The target is a cytoplasmic protein from Bacteroidia, possibly a single domain of it.

Target sequence: MNDLIPIKVECHSGYKADEYPTSFYWDKVRFDIKEIQDRWYQGDRNPDWPPANYFKVITTKNQHFLLKHDVKTDRWYLVVKGERLNLQV

Starting minibinder sequence: SPEEIAVEQFLFFKSMVKLLIKKGLITAEDIAEMMDEEIEIAKKMSPKGRKKYEELLNESINELMLLKHKANQ

Predicted complex (target, then binder):
């Protein structure tokens, strides 16, 4: 349903090492994050999904993105709603 | 039906964009430049019009990012 696009993310360590994203690169394009609207954790209790942290962010250009951090692999992704031309027609 | 025609046009458009991406004619930098241009256009709109335009732009940018990713698979 959703697609994941690999990205590189720069983080800042907050109080007591609470890390949060400050910028990311999609290919060679840099996006600077001005606001984290929401964040949540998907834990180990769901065996179908590896544990991940999610961040809804707003960039300095007012664009909205959903970032996913796979905790075990330390990899980051843009979460994009997949193509919904569900051609079950 | 109008729905079927819209689906066909959307598929054709996406296929053409993916072809251009595969040929190297549309880069991530090109998409970012277009985004910057559209943001400047949005600043000339009424507050309500700008909000809606930016929402549609955001959806378009995400779709282009996805198409570029899939074209490289």

Every structure here is computed, and every statement about binding is inferred from those models rather than measured.

How does the mutant Ile31Val, in the binder's second helix, compare with the starting design?

Prediction: It ranks far worse. Ile31 rests against the target's Trp26, whereas with valine the model cannot place the binder reliably. Valine is also branched and nonpolar but has one carbon fewer, so reaching the tryptophan ring may require the longer side chain. The starting design remains the running best.

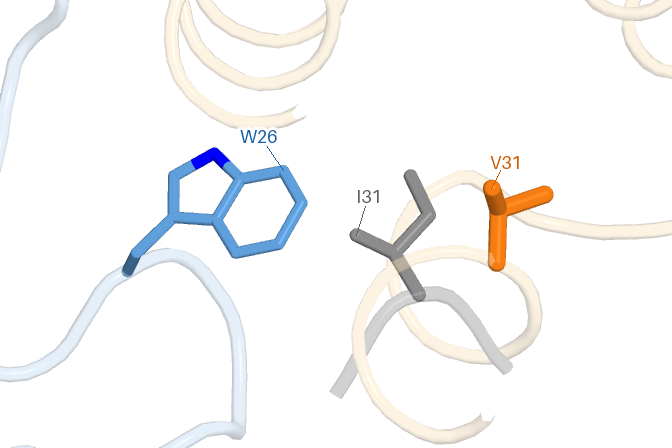
Ile31Val laid onto the earlier pose near target Trp26, with the old side chain gray, the new one orange and target residues blue. Dashes in these pictures mark polar contacts in a single prediction; some don't hold up in repeat predictions, and the text doesn't count them.

What does Lys14Leu, in the binder's first helix, do to the running best?

Prediction: The mutation is predicted to be strongly deleterious. Lys14 lies against the target's Glu83 and forms a salt bridge with it, while leucine contacts target Leu85 instead. Elsewhere, binder Glu63 pairs with target Arg84 and binder Leu66 reaches Leu85, but binder Met35 leaves target Gln63. In a design that makes the Glu83 bridge, these new contacts seem to be poor compensation for it.

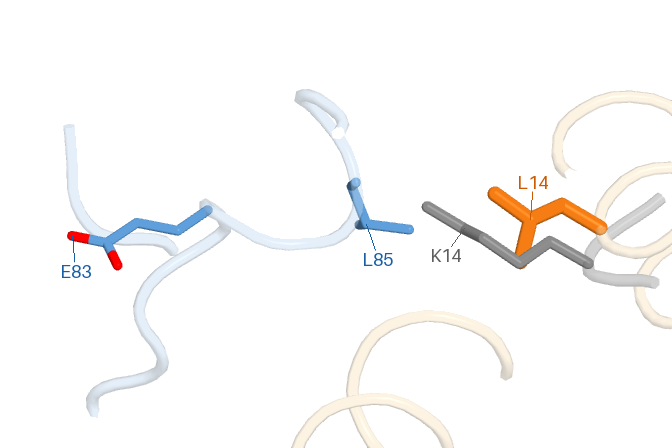
Lys14Leu with target Glu83 and Leu85.

How does Asp36Trp, in the binder's second helix, fare?

Prediction: This mutant is much less likely to bind, by the model. Asp36 forms a salt bridge with the target's Lys61, and the mutant yields no dependable complex to compare. Tryptophan's bulky double ring may be hard to accommodate here, but the contacts cannot establish the cause.

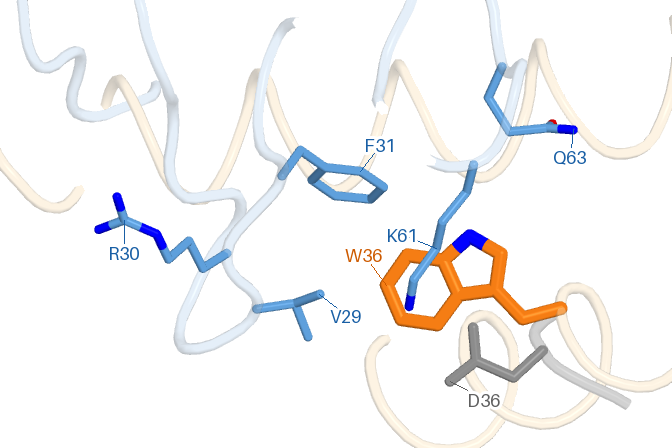
Asp36Trp laid onto the earlier pose, with target Val29, Arg30, Phe31, Lys61 and Gln63.

What follows from Lys70Trp, near the end of the binder's third helix?

Prediction: Predicted affinity is much lower. Lys70 makes a salt bridge with the target's Asp3. Tryptophan still lies against Asp3 but has no positive charge to offer it. The binder also shifts, and its Met35 loses touch with target Gln63. An acidic neighbor probably suits lysine better than a large aromatic ring.

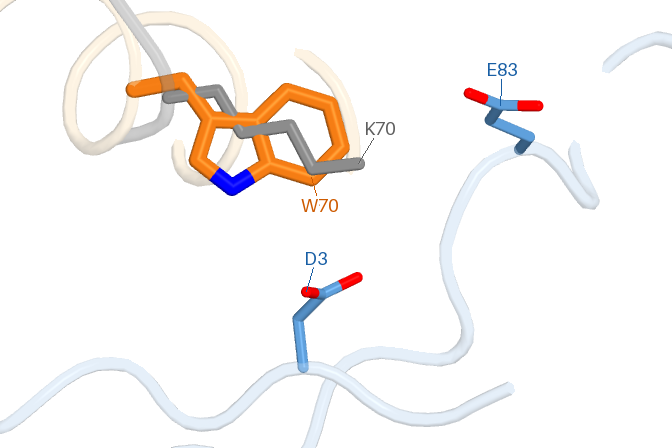
Lys70Trp with target Asp3 and Glu83.

How does Phe10Leu, in the binder's first helix, rank against the running best?

Prediction: It ranks worse. Both side chains contact the target's Leu85, but in the mutant, binder Met35 and Asn58 no longer lie against target Gln63. The smaller leucine may support the binder's seating less well, although the local contact alone does not explain the drop.

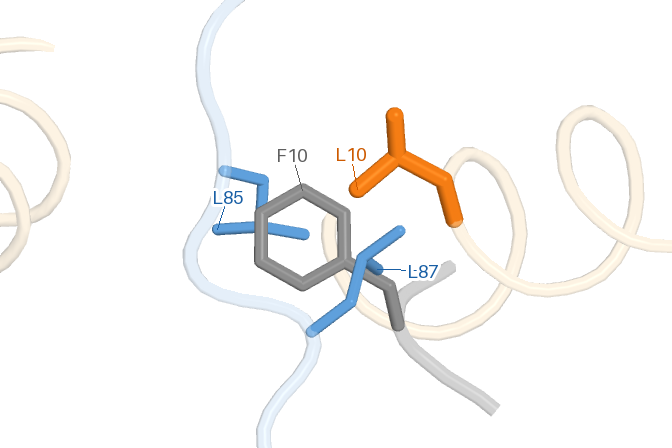
Phe10Leu with target Leu85 and Leu87.

What is the effect of Glu29Tyr, in the binder's second helix?

Prediction: The mutation is predicted to impair binding severely. Glu29 sits close to the target's Asp27, an unfavorable pairing of negative charges. Tyrosine removes that pairing, yet the model finds no reliable arrangement of the complex. Its large ring may fit poorly beside this target loop, though no contacts are available to confirm that. The starting design is still the running best.

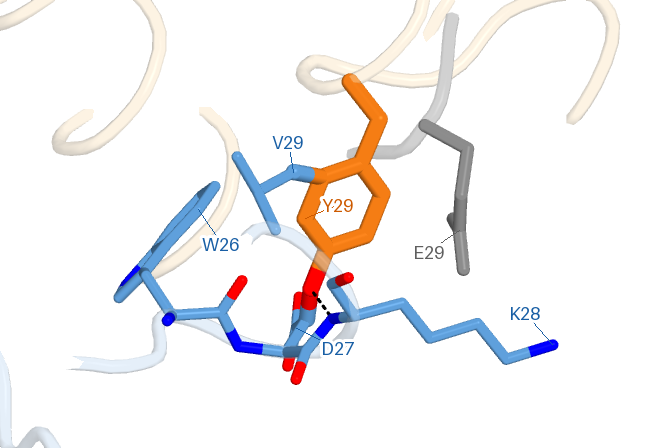
Glu29Tyr with target Trp26, Asp27, Lys28 and Val29.

How does the mutant Asn62Gln, in the binder's third helix, perform?

Prediction: It is predicted to improve binding. The binder's Asn62 lies against target Phe65, and glutamine keeps that contact while adding a hydrogen bond to the backbone of target His64. The extra methylene plausibly brings the amide within reach of the strand's backbone. Binder Ile61 also gains target Phe31 and binder Met65 gains target Leu78, although binder Met35 leaves Phe31, and both Met35 and Asn58 leave target Gln63. Asn62Gln is carried forward in the new running best.

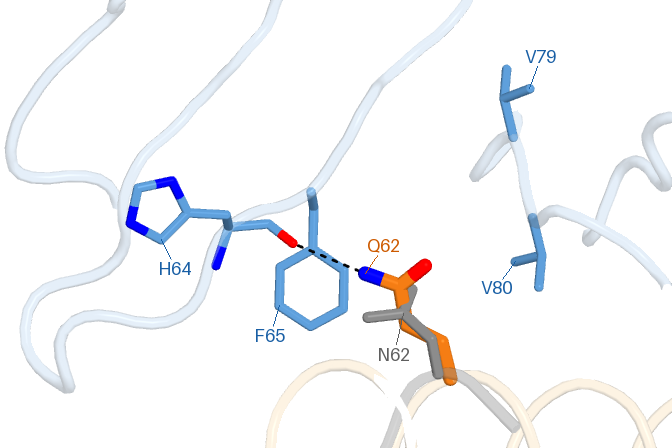
Asn62Gln with target His64, Phe65, Val79 and Val80.

What happens when Ala28Gly is added in the binder's second helix?

Prediction: Predicted affinity is lower. Ala28 nestles against the target's Trp26 and Asp27, while glycine offers only a backbone hydrogen bond to Asp27. Among other rearrangements, binder Met35 replaces Ile61 against target Phe31. The missing methyl group is a likely cost, and glycine's flexibility also tends to destabilize helices.

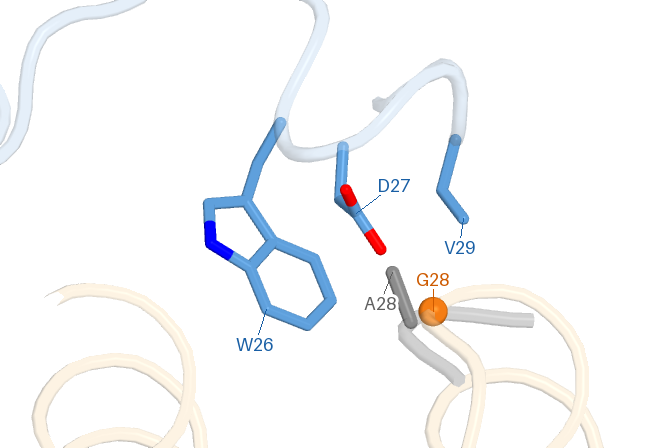
Ala28Gly with target Trp26, Asp27 and Val29.

How does Phe13Lys, in the binder's first helix, compare with the running best?

Prediction: The mutant ranks better. Neither side chain makes a lasting contact with the target, so the effect appears indirect. Along the third helix, Ile61 gains target Phe65, Gln62 gains target Val80 and Leu66 gains target Ile5, while Lys68 loses its salt bridge to target Asp27. Lysine may suit the binder's own surface better than phenylalanine, but the contacts do not show why the packing changes. The running best now carries Phe13Lys + Asn62Gln.

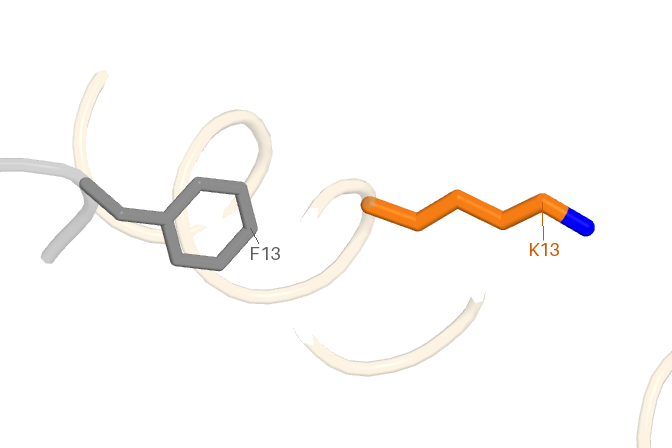
Phe13Lys with the old binder laid onto the new pose and no target residue near enough to draw.

What does Asp36Tyr, in the binder's second helix, do to this running best?

Prediction: It is predicted to be neutral. The salt bridge to the target's Lys61 gives way to tyrosine lying against the same residue. Binder Ile39 loses Lys61, and binder Glu29 gains target Val29. Aromatic rings can pack along a lysine side chain, which may offset the lost charge pair. The bridge therefore looks dispensable here, and its loss alone is unlikely to explain the tryptophan result. The mutation is not kept.

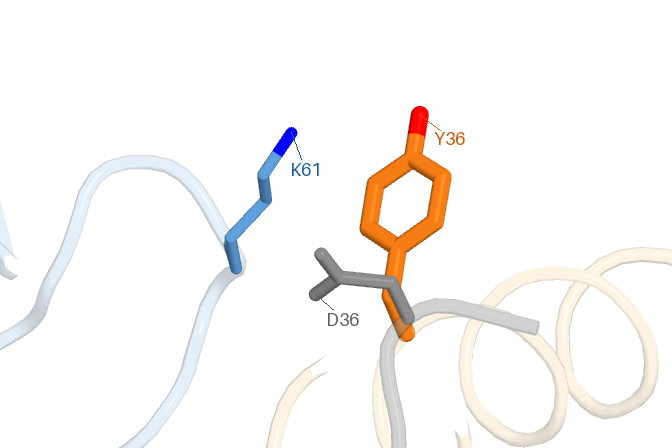
Asp36Tyr with target Lys61.

How does Glu29Val, in the binder's second helix, fare?

Prediction: It ranks about the same. In the running best, Glu29 is near the target's Asp27 and rests on its Lys28. Valine only grazes target Lys28 and Val29, and binder Gln62 loses target Val80. Any relief from charge repulsion may be cancelled by the lost packing.

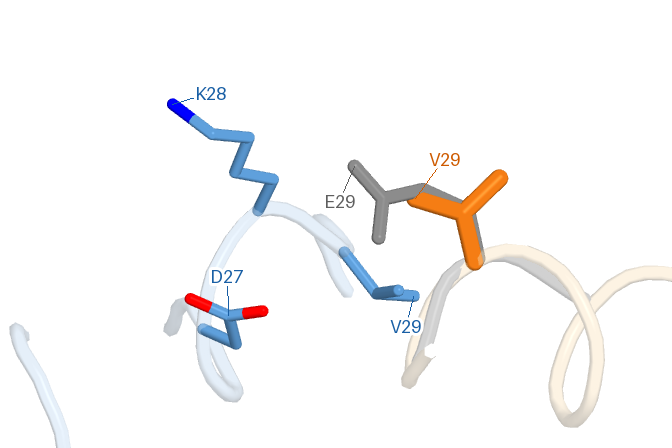
Glu29Val with target Asp27, Lys28 and Val29.

What is the effect of His69Leu, in the binder's third helix?

Prediction: Predicted affinity is essentially unchanged. Leucine covers the target's Ile5 and Pro6 just as histidine does, suggesting that this nonpolar patch needs packing more than a particular polar group. Binder Met65 gains Ile5, but binder Ile61, Leu66 and Lys68 lose target Phe65, Val80 and Trp26, respectively. His69 stays.

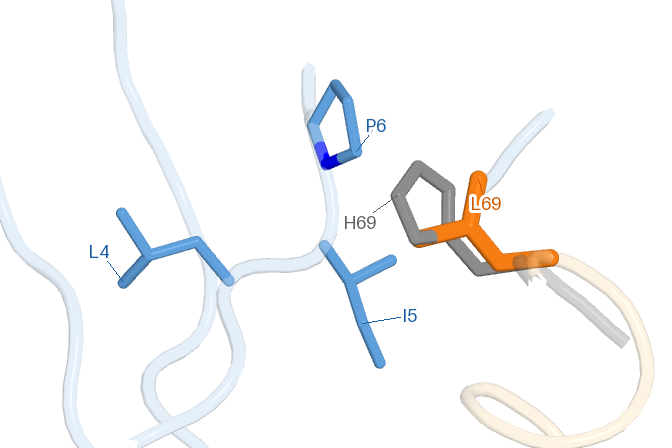
His69Leu with target Leu4, Ile5 and Pro6.

How does Glu54Arg, in the binder's third helix, rank?

Prediction: It ranks level with the running best. Both glutamate and arginine merely brush the target's Asn62. With so little contact and an uncharged partner, reversing the charge probably has little to act on.

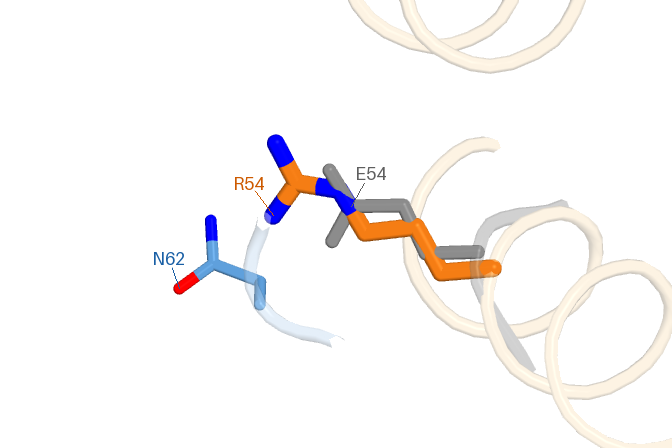
Glu54Arg with target Asn62.

What follows from Glu29Gln, in the binder's second helix?

Prediction: The mutant is about as likely to bind, by the model. Glutamine keeps glutamate's shape without the negative charge near target Asp27, but it leaves target Lys28 and only skims target Val29. Binder Gln62 again loses target Val80. Removing the like-charge pairing brings no net gain.

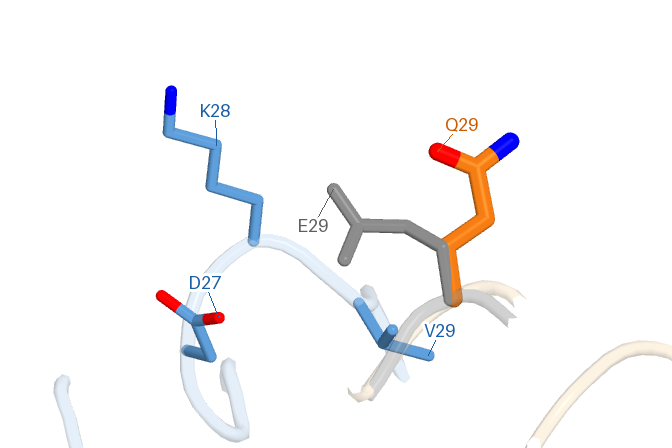
Glu29Gln with target Asp27, Lys28 and Val29.

How does Glu29His, at the same binder position, perform?

Prediction: The mutation is predicted to be neutral. Histidine gives up glutamate's proximity to target Asp27 and Lys28 for a faint contact with target Val29. This position seems peripheral and tolerant of moderately sized side chains. Tyrosine is larger, but it was also tried in the starting design, so size may not be the whole difference.

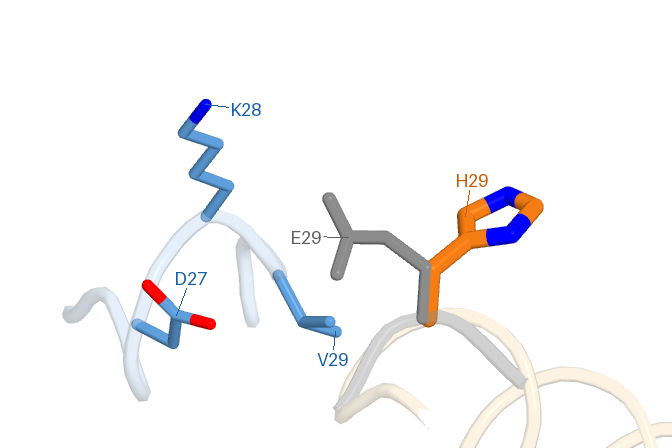
Glu29His with target Asp27, Lys28 and Val29.

What does Lys14Arg, in the binder's first helix, do to the running best?

Prediction: It is predicted to impair binding. In this design Lys14 no longer makes a persistent target contact, and arginine only grazes target Glu83. The binder shifts, bringing its Phe10 onto target Leu85 and its Met35 onto target Phe31. Meanwhile binder Ile61 loses target Phe31 and Phe65, and binder Gln62 loses target Val80. The charge is conserved, so the loosened packing of the third helix is the likelier cost.

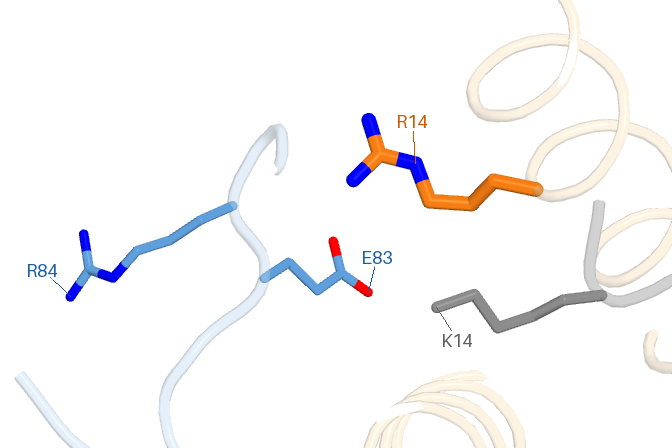
Lys14Arg with the old binder laid onto the new pose, showing target Glu83 and Arg84.

How does Lys14Asp, at the same binder position, compare with the running best?

Prediction: It ranks about equally. Neither lysine nor aspartate holds a contact with the target. Position 14 seems to depend on context: leucine is costly in the starting design, where lysine pairs with target Glu83, but without that bridge even a charge reversal is tolerated. Lys14 is retained.

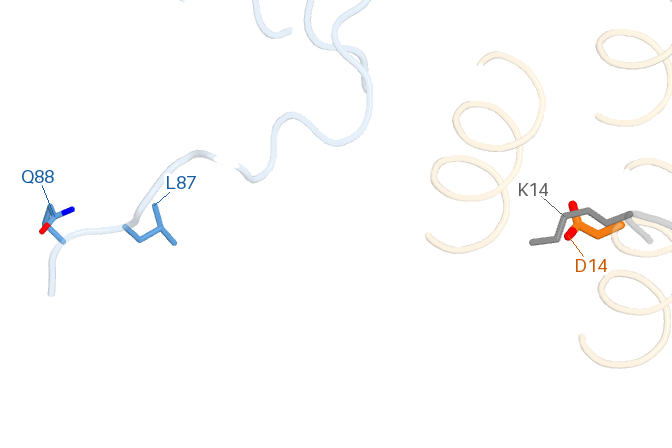
Lys14Asp with target Leu87 and Gln88.

The best design overall is Phe13Lys + Asn62Gln, which ranks far better than the start and has a confidently predicted interface.

Final sequence: SPEEIAVEQFLFKKSMVKLLIKKGLITAEDIAEMMDEEIEIAKKMSPKGRKKYEELLNESIQELMLLKHKANQ

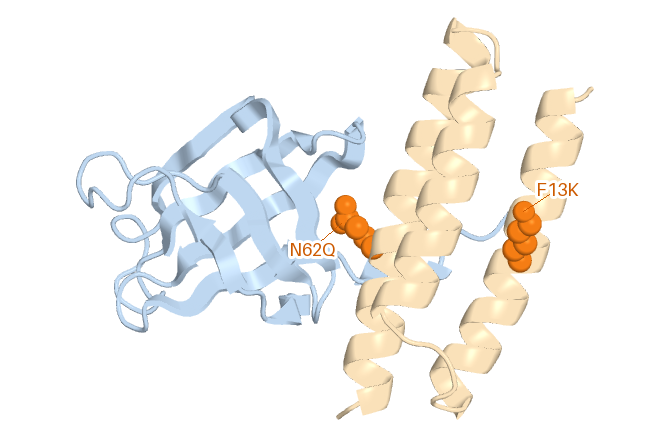
The whole final complex, with the target pale blue, the binder pale orange and the side chains that differ from the start as orange spheres.

The predictions favor a binder whose second and third helices cover the nonpolar side chains on the target's strands. In the third helix, Ile61, Met65 and Leu66 together cover target Ile5, Trp26, Phe31, Phe65, Leu78 and Val80, although none of these binder positions is varied here. Glutamine is preferred to asparagine at binder position 62, where it joins Asn58 in hydrogen bonding to the backbone of target His64. Histidine or leucine serves at position 69, over target Ile5 and Pro6. In the second helix, the models favor alanine at 28 and isoleucine at 31, both against target Trp26.

At the edges, binder position 36 accepts aspartate or tyrosine beside target Lys61, position 29 accepts glutamate, valine, glutamine or histidine, and position 54 accepts either charge. Away from the target, lysine is favored over phenylalanine at position 13. The predictions argue against shrinking binder Ala28 or Ile31 and against arginine at 14. In the starting design they also disfavor leucine at 10 or 14, tyrosine at 29 and tryptophan at 36 or 70.